# Nanobody mutations against a glyoxalase-family protein

The target was a glyoxalase/bleomycin resistance protein/dioxygenase from Pseudomonadota.

Target sequence: MQELRFHHVGIPTSEKLPEADHNEKLKLTATGYFDGPYAIEWMNFDDDNPLPDVIKTTPHVAYVVDDLHEALKGKNVILPPQSPAEGVWVAFIQDGRNLIELMQFYRPEQEIWPHPDKFRL

Starting nanobody, numbered sequentially along the chain: DVQLVESGGGLVQPGGSLRLSCAASGRTFGNFMMGWFRQAPGKEREFIGAIEHPENHTYYALSEKGRFTISRDNSKNTLYLQMNSLRPEDTAVYYCAAFFAFSEEAAYGWYWGQGTLVTVSS

A model of the two together, with the target as the first chain:
């Protein structure tokens, strides 16, 4: 069994997120999972976002894995590996009702996205 | 840009087989992903499977449960979908798609073909 390390929960919303920056490349507006102590990301997807509807309407849990290709073997793949930013590959699987994001980092996460020290309690 | 042209669709009886082809031209060199999606009437487009280049790793939606096989002929820059044990529920427009890793363009930049219709009916 591939070891899964919890990363964040992603929650789609139709609400505007005025506190969050719009990401033109990813065609969404999202809070950062690092913006608080609970690792929750709220996402408002642009109307022309090309992702599958299930991803844009269903909460998901994201996990980091060491080997994305191995973690995806035998799974029900909804979205094959994509690179939302240089240094990370992500894919989505569905296991029954569970929508799961699997992530593999090739660079330190802090070099890809804002530093985690924002989550100091 | 990349251009994708699907072929091989048609009418097939339940239990039959069909092989779809997708010829790619234009920007196709380097690391990329090619795959198949389908859209049945009144349903959203759904992922079937994909193969990446150059490692040839494959990824499948489990709904197919081994009935469909994706392959690629790099010398012809052509993607294939072998469909076996076809069922009426497989009736859909089948789309070839391509995505380039480390895209500097717009996010999730899948390039799509025009689609090819597969009808599974007695």
């Amino acid at each position: 069994m591939q070891e899964l390390r919890f990363h964040h929960v992603g929650i789609p919303t139709s609400e505007k997120l005025p506190e969050a920056d719009h990401n033109e490349k990813l065609k969404l507006t999202a809070t950062g999972y690092f913006d608080g102590p609970y690792a929750i990301e709220w996402m408002n997807f642009d109307d022309d976002n090309p992702l599958p509807d299930v991803i844009k309407t269903t909460p998901h849990v994201a996990y980091v894995v060491d080997d994305l290709h191995e973690a995806l073997k035998g799974k029900n793949v909804i979205l094959p590996p994509q690179s939302p930013a240089e240094g990370v590959w992500v894919a989505f699987i569905q296991d029954g009702r569970n929508l799961i994001e699997l992530m593999q980092f090739y660079r330190p996460e802090q070099e890809i996205w804002p530093h985690p020290d924002k989550f100091r309690l | 840009d990349v251009q994708l042209v699907e072929s091989g669709g048609g009418l097939v009886q339940p239990g039959g087989s069909l092989r779809l082809s997708c010829a790619a031209s234009g920007r196709t060199f380097g690391n990329f992903m090619m795959g198949w999606f389908r859209q049945a009437p009144g349903k959203e487009r759904e992922f079937i499977g994909a193969i990446e280049h150059p490692e040839n790793h494959t990824y499948y939606a489990l709904s197919e449960k081994g009935r469909f096989t994706i392959s690629r002929d790099n010398s012809k820059n052509t993607l294939y979908l072998q469909m076996n044990s076809l069922r009426p529920e497989d009736t859909a427009v089948y789309y070839c798609a391509a995505f380039f890793a480390f895209s500097e363009e717009a996010a999730y930049g899948w390039y799509w073909g025009q689609g090819t219709l597969v009808t599974v009916s007695s």

Nothing was measured in a laboratory: every structure and outcome was a computational prediction.

## Trial 1: E104Y

Should E104Y be made, the model predicted, recognition of the target would improve. Neither glutamate nor tyrosine made a persistent contact at this CDR3 position, so the benefit was probably indirect. The binder repositioned, bringing its N31 against target W89 and its F37 against target L79. Binder E44 gained a hydrogen bond to the target's V54 backbone, while binder H57 lost one to target H69. This variant became the reference.

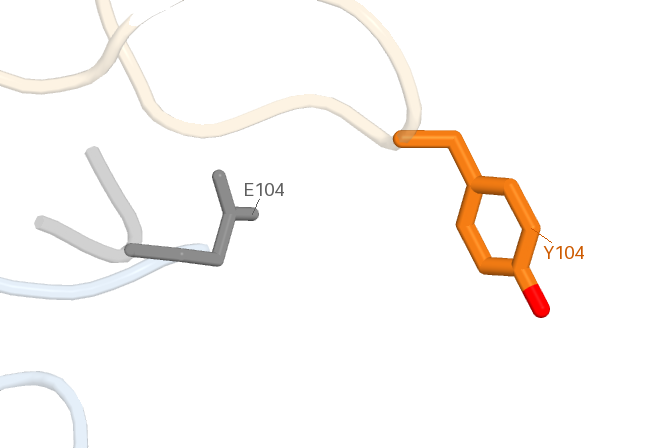
E104Y, with the old binder overlaid on the new pose (old side chain gray, new orange); target residues, otherwise blue, are too distant to appear. Dashes in these pictures mark polar contacts in a single prediction; the text goes by what most predictions agree on, which may be fewer bonds.

## Trial 2: M33I+H57K

In this model, M33I+H57K appeared to leave the binder far worse at binding. In CDR1, M33 had lain against target P80 and P81, whereas the shorter, branched isoleucine reached only P81. In CDR2, lysine preserved the histidine's packing against target H69. Binder L62 also lost its packing with target N76. Poorer coverage of the prolines may have contributed, but neither mutation was isolated. The reference was kept.

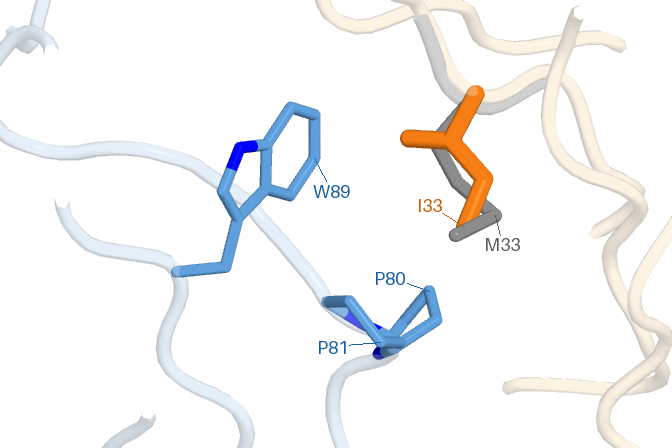
M33I with target P80, P81 and W89.

## Trial 3: T58Y+F99I

The predicted effect of T58Y+F99I on binding, judged against the reference, was a reduction. In CDR3, F99 had rested on target Q82 and S83, but isoleucine only grazed Q82. In CDR2, T58 had been marginally in contact with target H69, and tyrosine found no lasting partner. The binder shifted, giving up the contacts its N31, F37 and E44 had gained in trial 1. Both mutations were dropped.

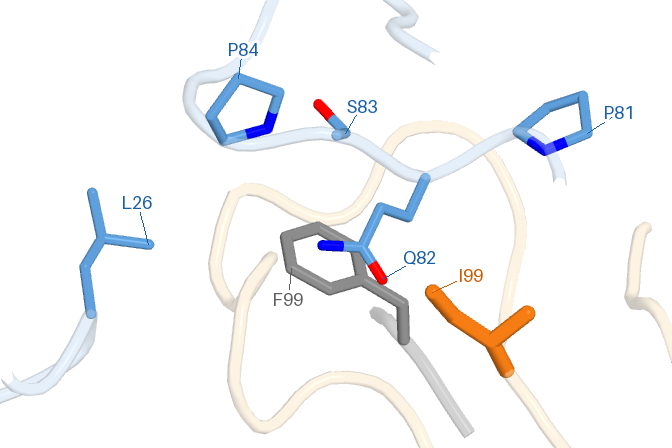
F99I with target L26 and P81 through P84.

## Trial 4: F99I

For predicted binding, F99I alone was detrimental. Isoleucine packed against target Q82 but not S83, and the binder again moved and lost the same contacts elsewhere. A decline therefore did not require T58Y. A broad aromatic ring probably suited this target loop better than a compact aliphatic group. The reference retained F99.

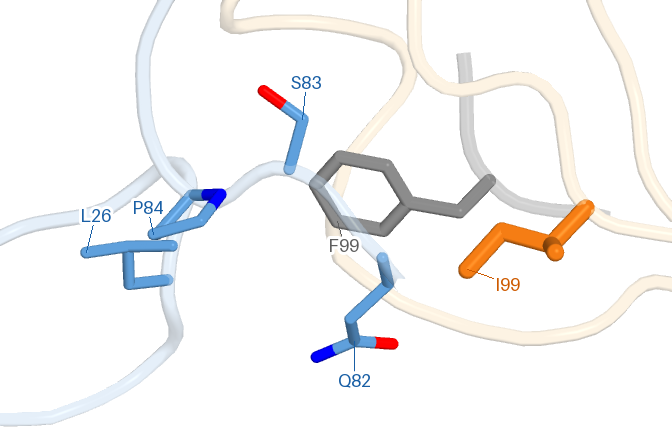
F99I with target L26, Q82, S83 and P84.

## Trial 5: F102M

Here F102M was examined, and computed binding was essentially unaffected. In CDR3, F102 had contacted target E86, while methionine reached both A85 and E86. Binder H57 also recovered its hydrogen bond to target H69. A flexible hydrophobic chain could apparently replace the ring, although the added contacts brought no clear advantage. The reference stayed unchanged.

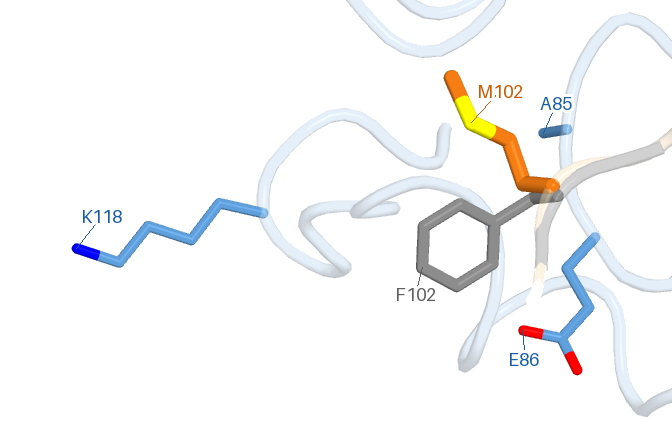
F102M with target A85, E86 and K118.

## Trial 6: N31V

N31V weakened predicted binding. The CDR1 asparagine had lain against target W89, whereas valine made no stable contact. As the binder moved, its F32 took over at W89 and its Y108 met target P50 and L51, but its F37 left target L79 and its E44 lost the bond to target V54. The branched, nonpolar valine may have favored a poorer overall placement. It was not retained.

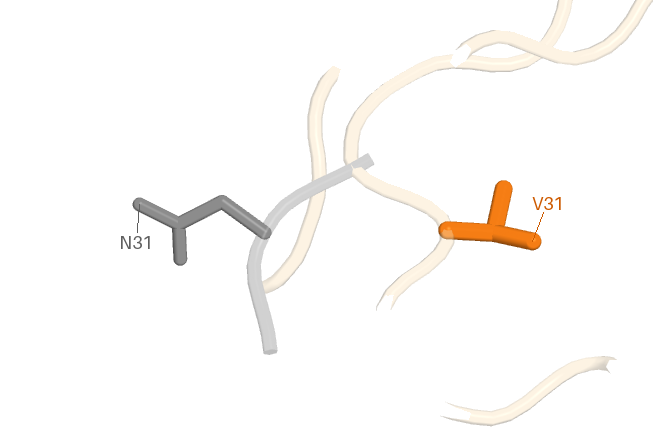
N31V, with the old binder overlaid on the new pose and no target residue near enough to draw.

## Trial 7: N31L+W110E

Should N31L+W110E be made, recognition was expected to deteriorate sharply. Binder N31 had contacted target W89, and W110 in CDR3 had packed against target L79 and Q82, hydrogen-bonding to the latter. The variant could not be placed reliably, so its contacts were unknown. Replacing a large aromatic surface with a charge beside a leucine was plausibly costly, although N31L could also have contributed. The reference stood.

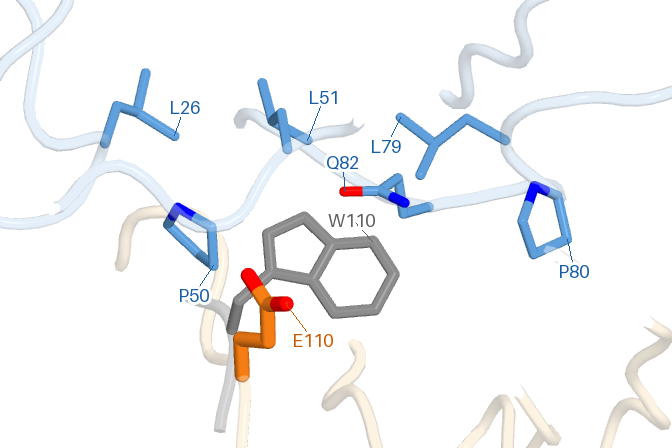
W110E with target L26, P50, L51, L79, P80 and Q82.

## Trial 8: N31I+F102G

In this model, N31I+F102G appeared to make the nanobody a poorer binder. Neither new residue engaged the target, removing the contacts of binder N31 with target W89 and binder F102 with target E86. Binder F32 again met W89, while binder F37 and W110 lost packing against target L79 and Q82, respectively. Glycine may also have loosened CDR3, but the two effects could not be separated. Neither mutation was kept.

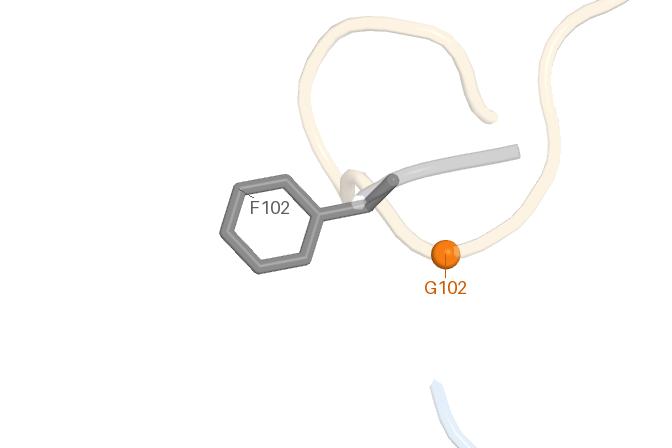
F102G, with the old binder overlaid on the new pose and no target residue within drawing range.

## Trial 9: F99W

The computed effect of F99W on binding, relative to the reference, was an improvement. Where phenylalanine had contacted target Q82 and S83, tryptophan lay against P80 and hydrogen-bonded to the P81 backbone. Indole offers both a broad face for proline and an NH donor, which could explain why it surpassed phenylalanine while isoleucine fell short.

The binder settled differently, pairing the backbone of its framework Y60 with that of target V77. Contacts of binder N31, M33 and F37 with target W89, P80 and L79, respectively, disappeared, suggesting that none was indispensable. The E104Y+F99W design became the reference.

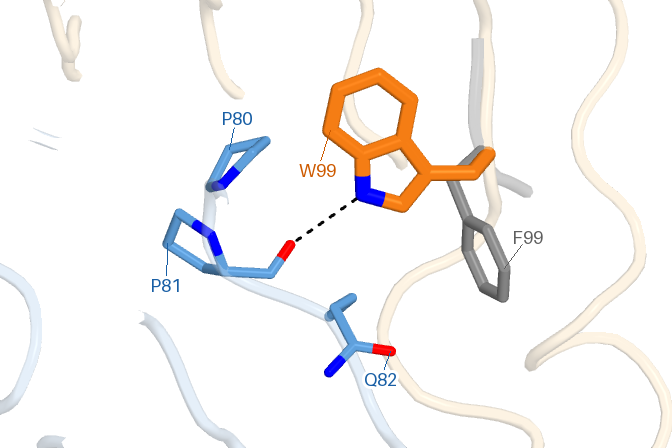
F99W with target P80, P81 and Q82, the old binder overlaid on the new pose.

## Trial 10: A101S+W110I

For modelled binding, A101S+W110I was detrimental. In CDR3, serine maintained the alanine's contact with target W89, but isoleucine only brushed target Q82, against which W110 had packed. The smaller side chain at binder position 110 was the likelier cause, though it was not tested alone. The pair was discarded.

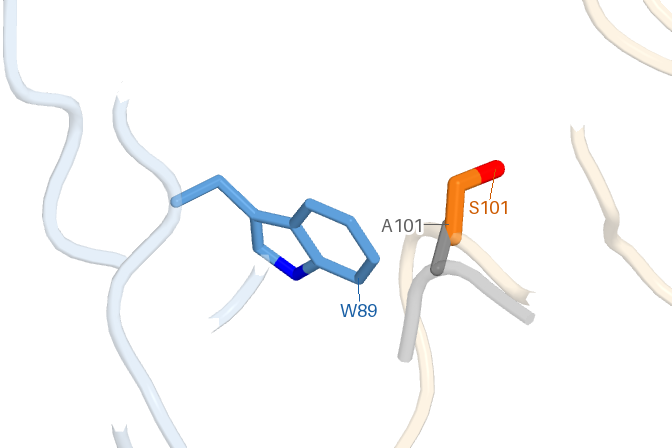
A101S with target W89.

## Trial 11: Y59W+A107L

Here Y59W+A107L was examined, and predicted binding was greatly diminished. In CDR2, tryptophan kept the tyrosine's contacts with target L72 and P81 and added H69. In CDR3, leucine lost the alanine's faint contact with target S83. The binder shifted, separating its M33 from target P81 and costing its E44 both packing against target P52 and a hydrogen bond to the D53 backbone. Extra bulk at either position may have displaced it. The reference was kept.

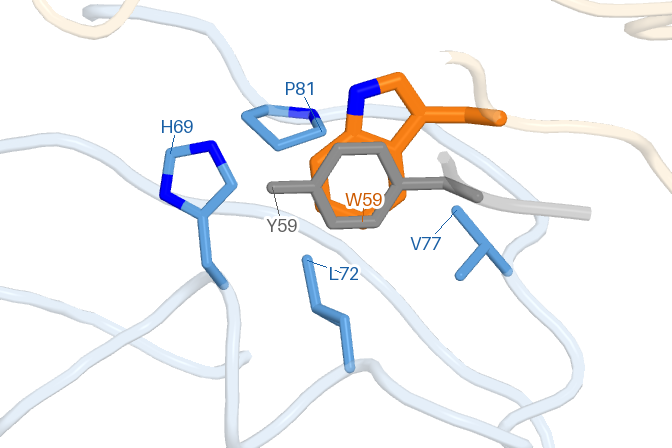
Y59W with target H69, L72, V77 and P81.

## Trial 12: Y59L

Y59L severely weakened predicted binding. Tyrosine had bridged target L72, in a helix, and P81, in a loop; with leucine, the model found no dependable binding arrangement. Hydrophobicity alone thus seemed insufficient, and the tyrosine's reach or flat shape probably mattered. The reference retained Y59.

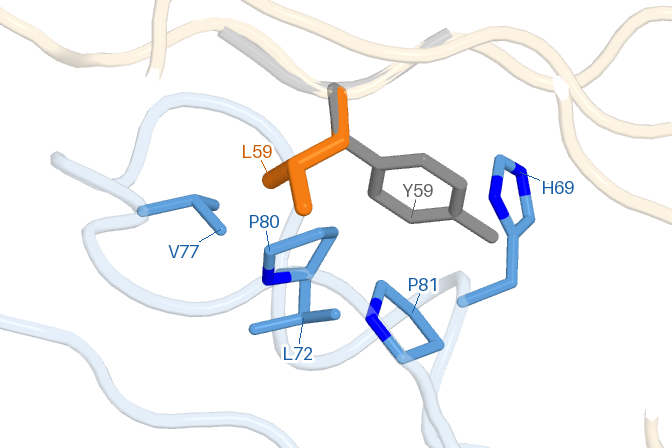
Y59L overlaid on the earlier pose, with target H69, L72, V77, P80 and P81.

## Trial 13: H57Y

Should H57Y be made, recognition was predicted to continue largely unaltered. Tyrosine still packed against target H69 but lacked the histidine's hydrogen bond to it, and binder Y104 parted from target K25. As in trial 5, the bond to H69 appeared to matter little. The mutation was not adopted.

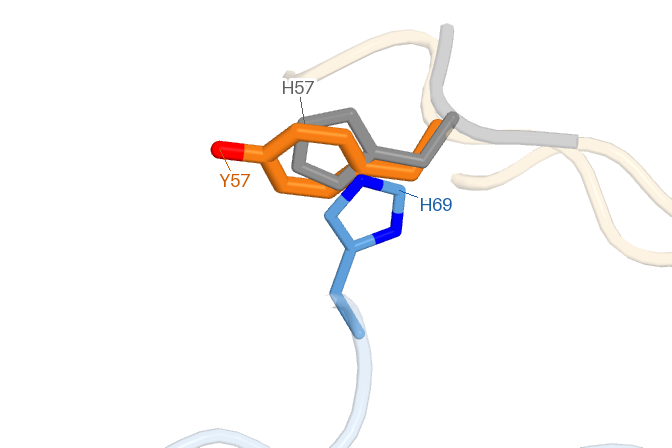
H57Y with target H69.

## Trial 14: Y104S+A107I

In this model, Y104S+A107I appeared to leave the binder better at binding. Binder Y104 had contacted target K25 and A85, whereas serine sat against A85 and E86. Binder A107 had only skimmed target S83, whereas isoleucine reached P50, a suitable nonpolar partner. Binder Y59 additionally met target H69. Either mutation, or both, could have supplied the gain, and both entered the reference.

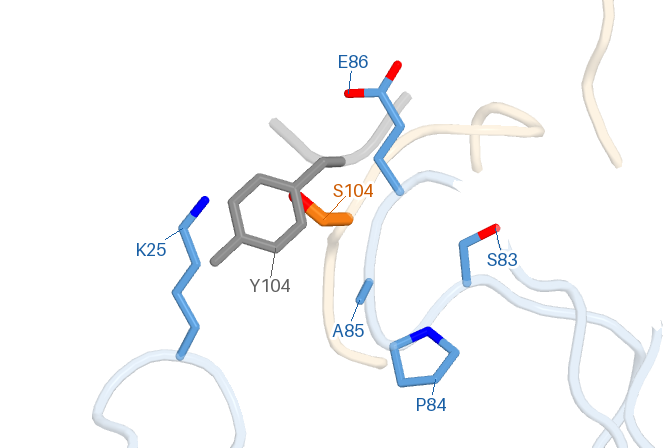
Y104S with target K25 and S83 through E86.

## Trial 15: E52L+W110Q

The predicted effect of E52L+W110Q, judged against the reference, was a large reduction in binding. E52 in CDR2 had rested against target W89, and binder W110 against target P80 and Q82. The variant's placement was too uncertain to assign contacts. The result again suggested a need for W110, but E52L could have shared responsibility. Neither was carried forward.

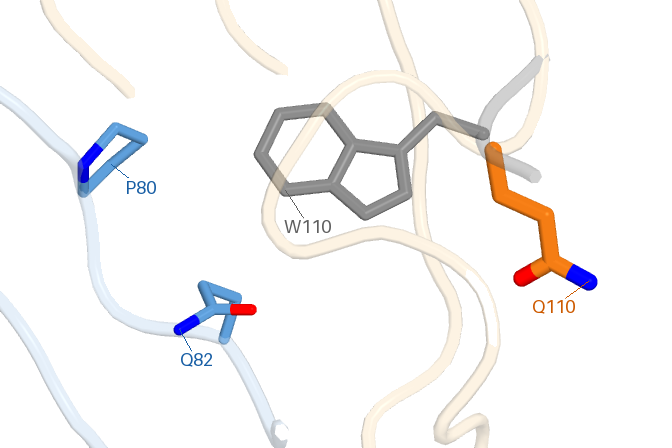
W110Q overlaid on the earlier pose, with target P80 and Q82.

## Trial 16: M33Y+F102W

For computed binding, M33Y+F102W was strongly detrimental. Binder M33 had contacted target P81 and W89, but tyrosine kept only P81. At binder position 102, both rings packed against target Y106. Flexible methionine may have fitted between its partners better, although the small contact change did not explain so large a decline. The reference was unchanged.

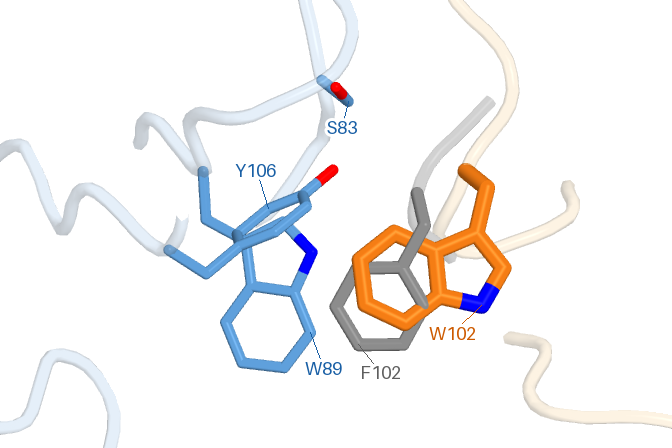
F102W with target S83, W89 and Y106.

## Final design: F99W+E104S+A107I

The best design came from trial 14. It had a confidently modelled interface and was predicted to bind far better than the starting nanobody.

Final sequence: DVQLVESGGGLVQPGGSLRLSCAASGRTFGNFMMGWFRQAPGKEREFIGAIEHPENHTYYALSEKGRFTISRDNSKNTLYLQMNSLRPEDTAVYYCAAWFAFSSEAIYGWYWGQGTLVTVSS

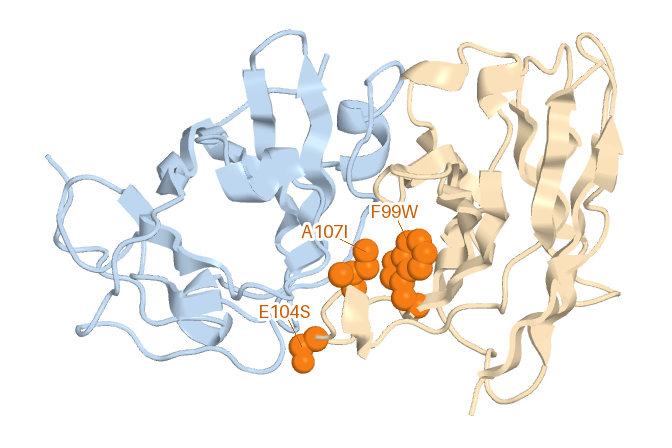
The final complex, with the target pale blue, the binder pale orange and side chains differing from the start as orange spheres.

The predictions favored aromatic binder residues around the target's P80–Q82 loop. Single mutations supported tryptophan at 99, which combined proline packing with a hydrogen bond to the backbone, and tyrosine at 59, which spanned helix and loop. Support for binder W110, flexible M33, and small S104 together with hydrophobic I107 came only from paired mutations. The framework also contributed: binder F37 and F47 covered target P80, while binder E44, Y60 and L62 hydrogen-bonded to target D53, V77 and N76, respectively.

Binder H57Y and F102M were tolerated without benefit. The predictions argued against aliphatic replacements at 59 or 99, against valine at 31 in the background tested and, less directly, against replacing W110 or placing branched or aromatic residues at 33.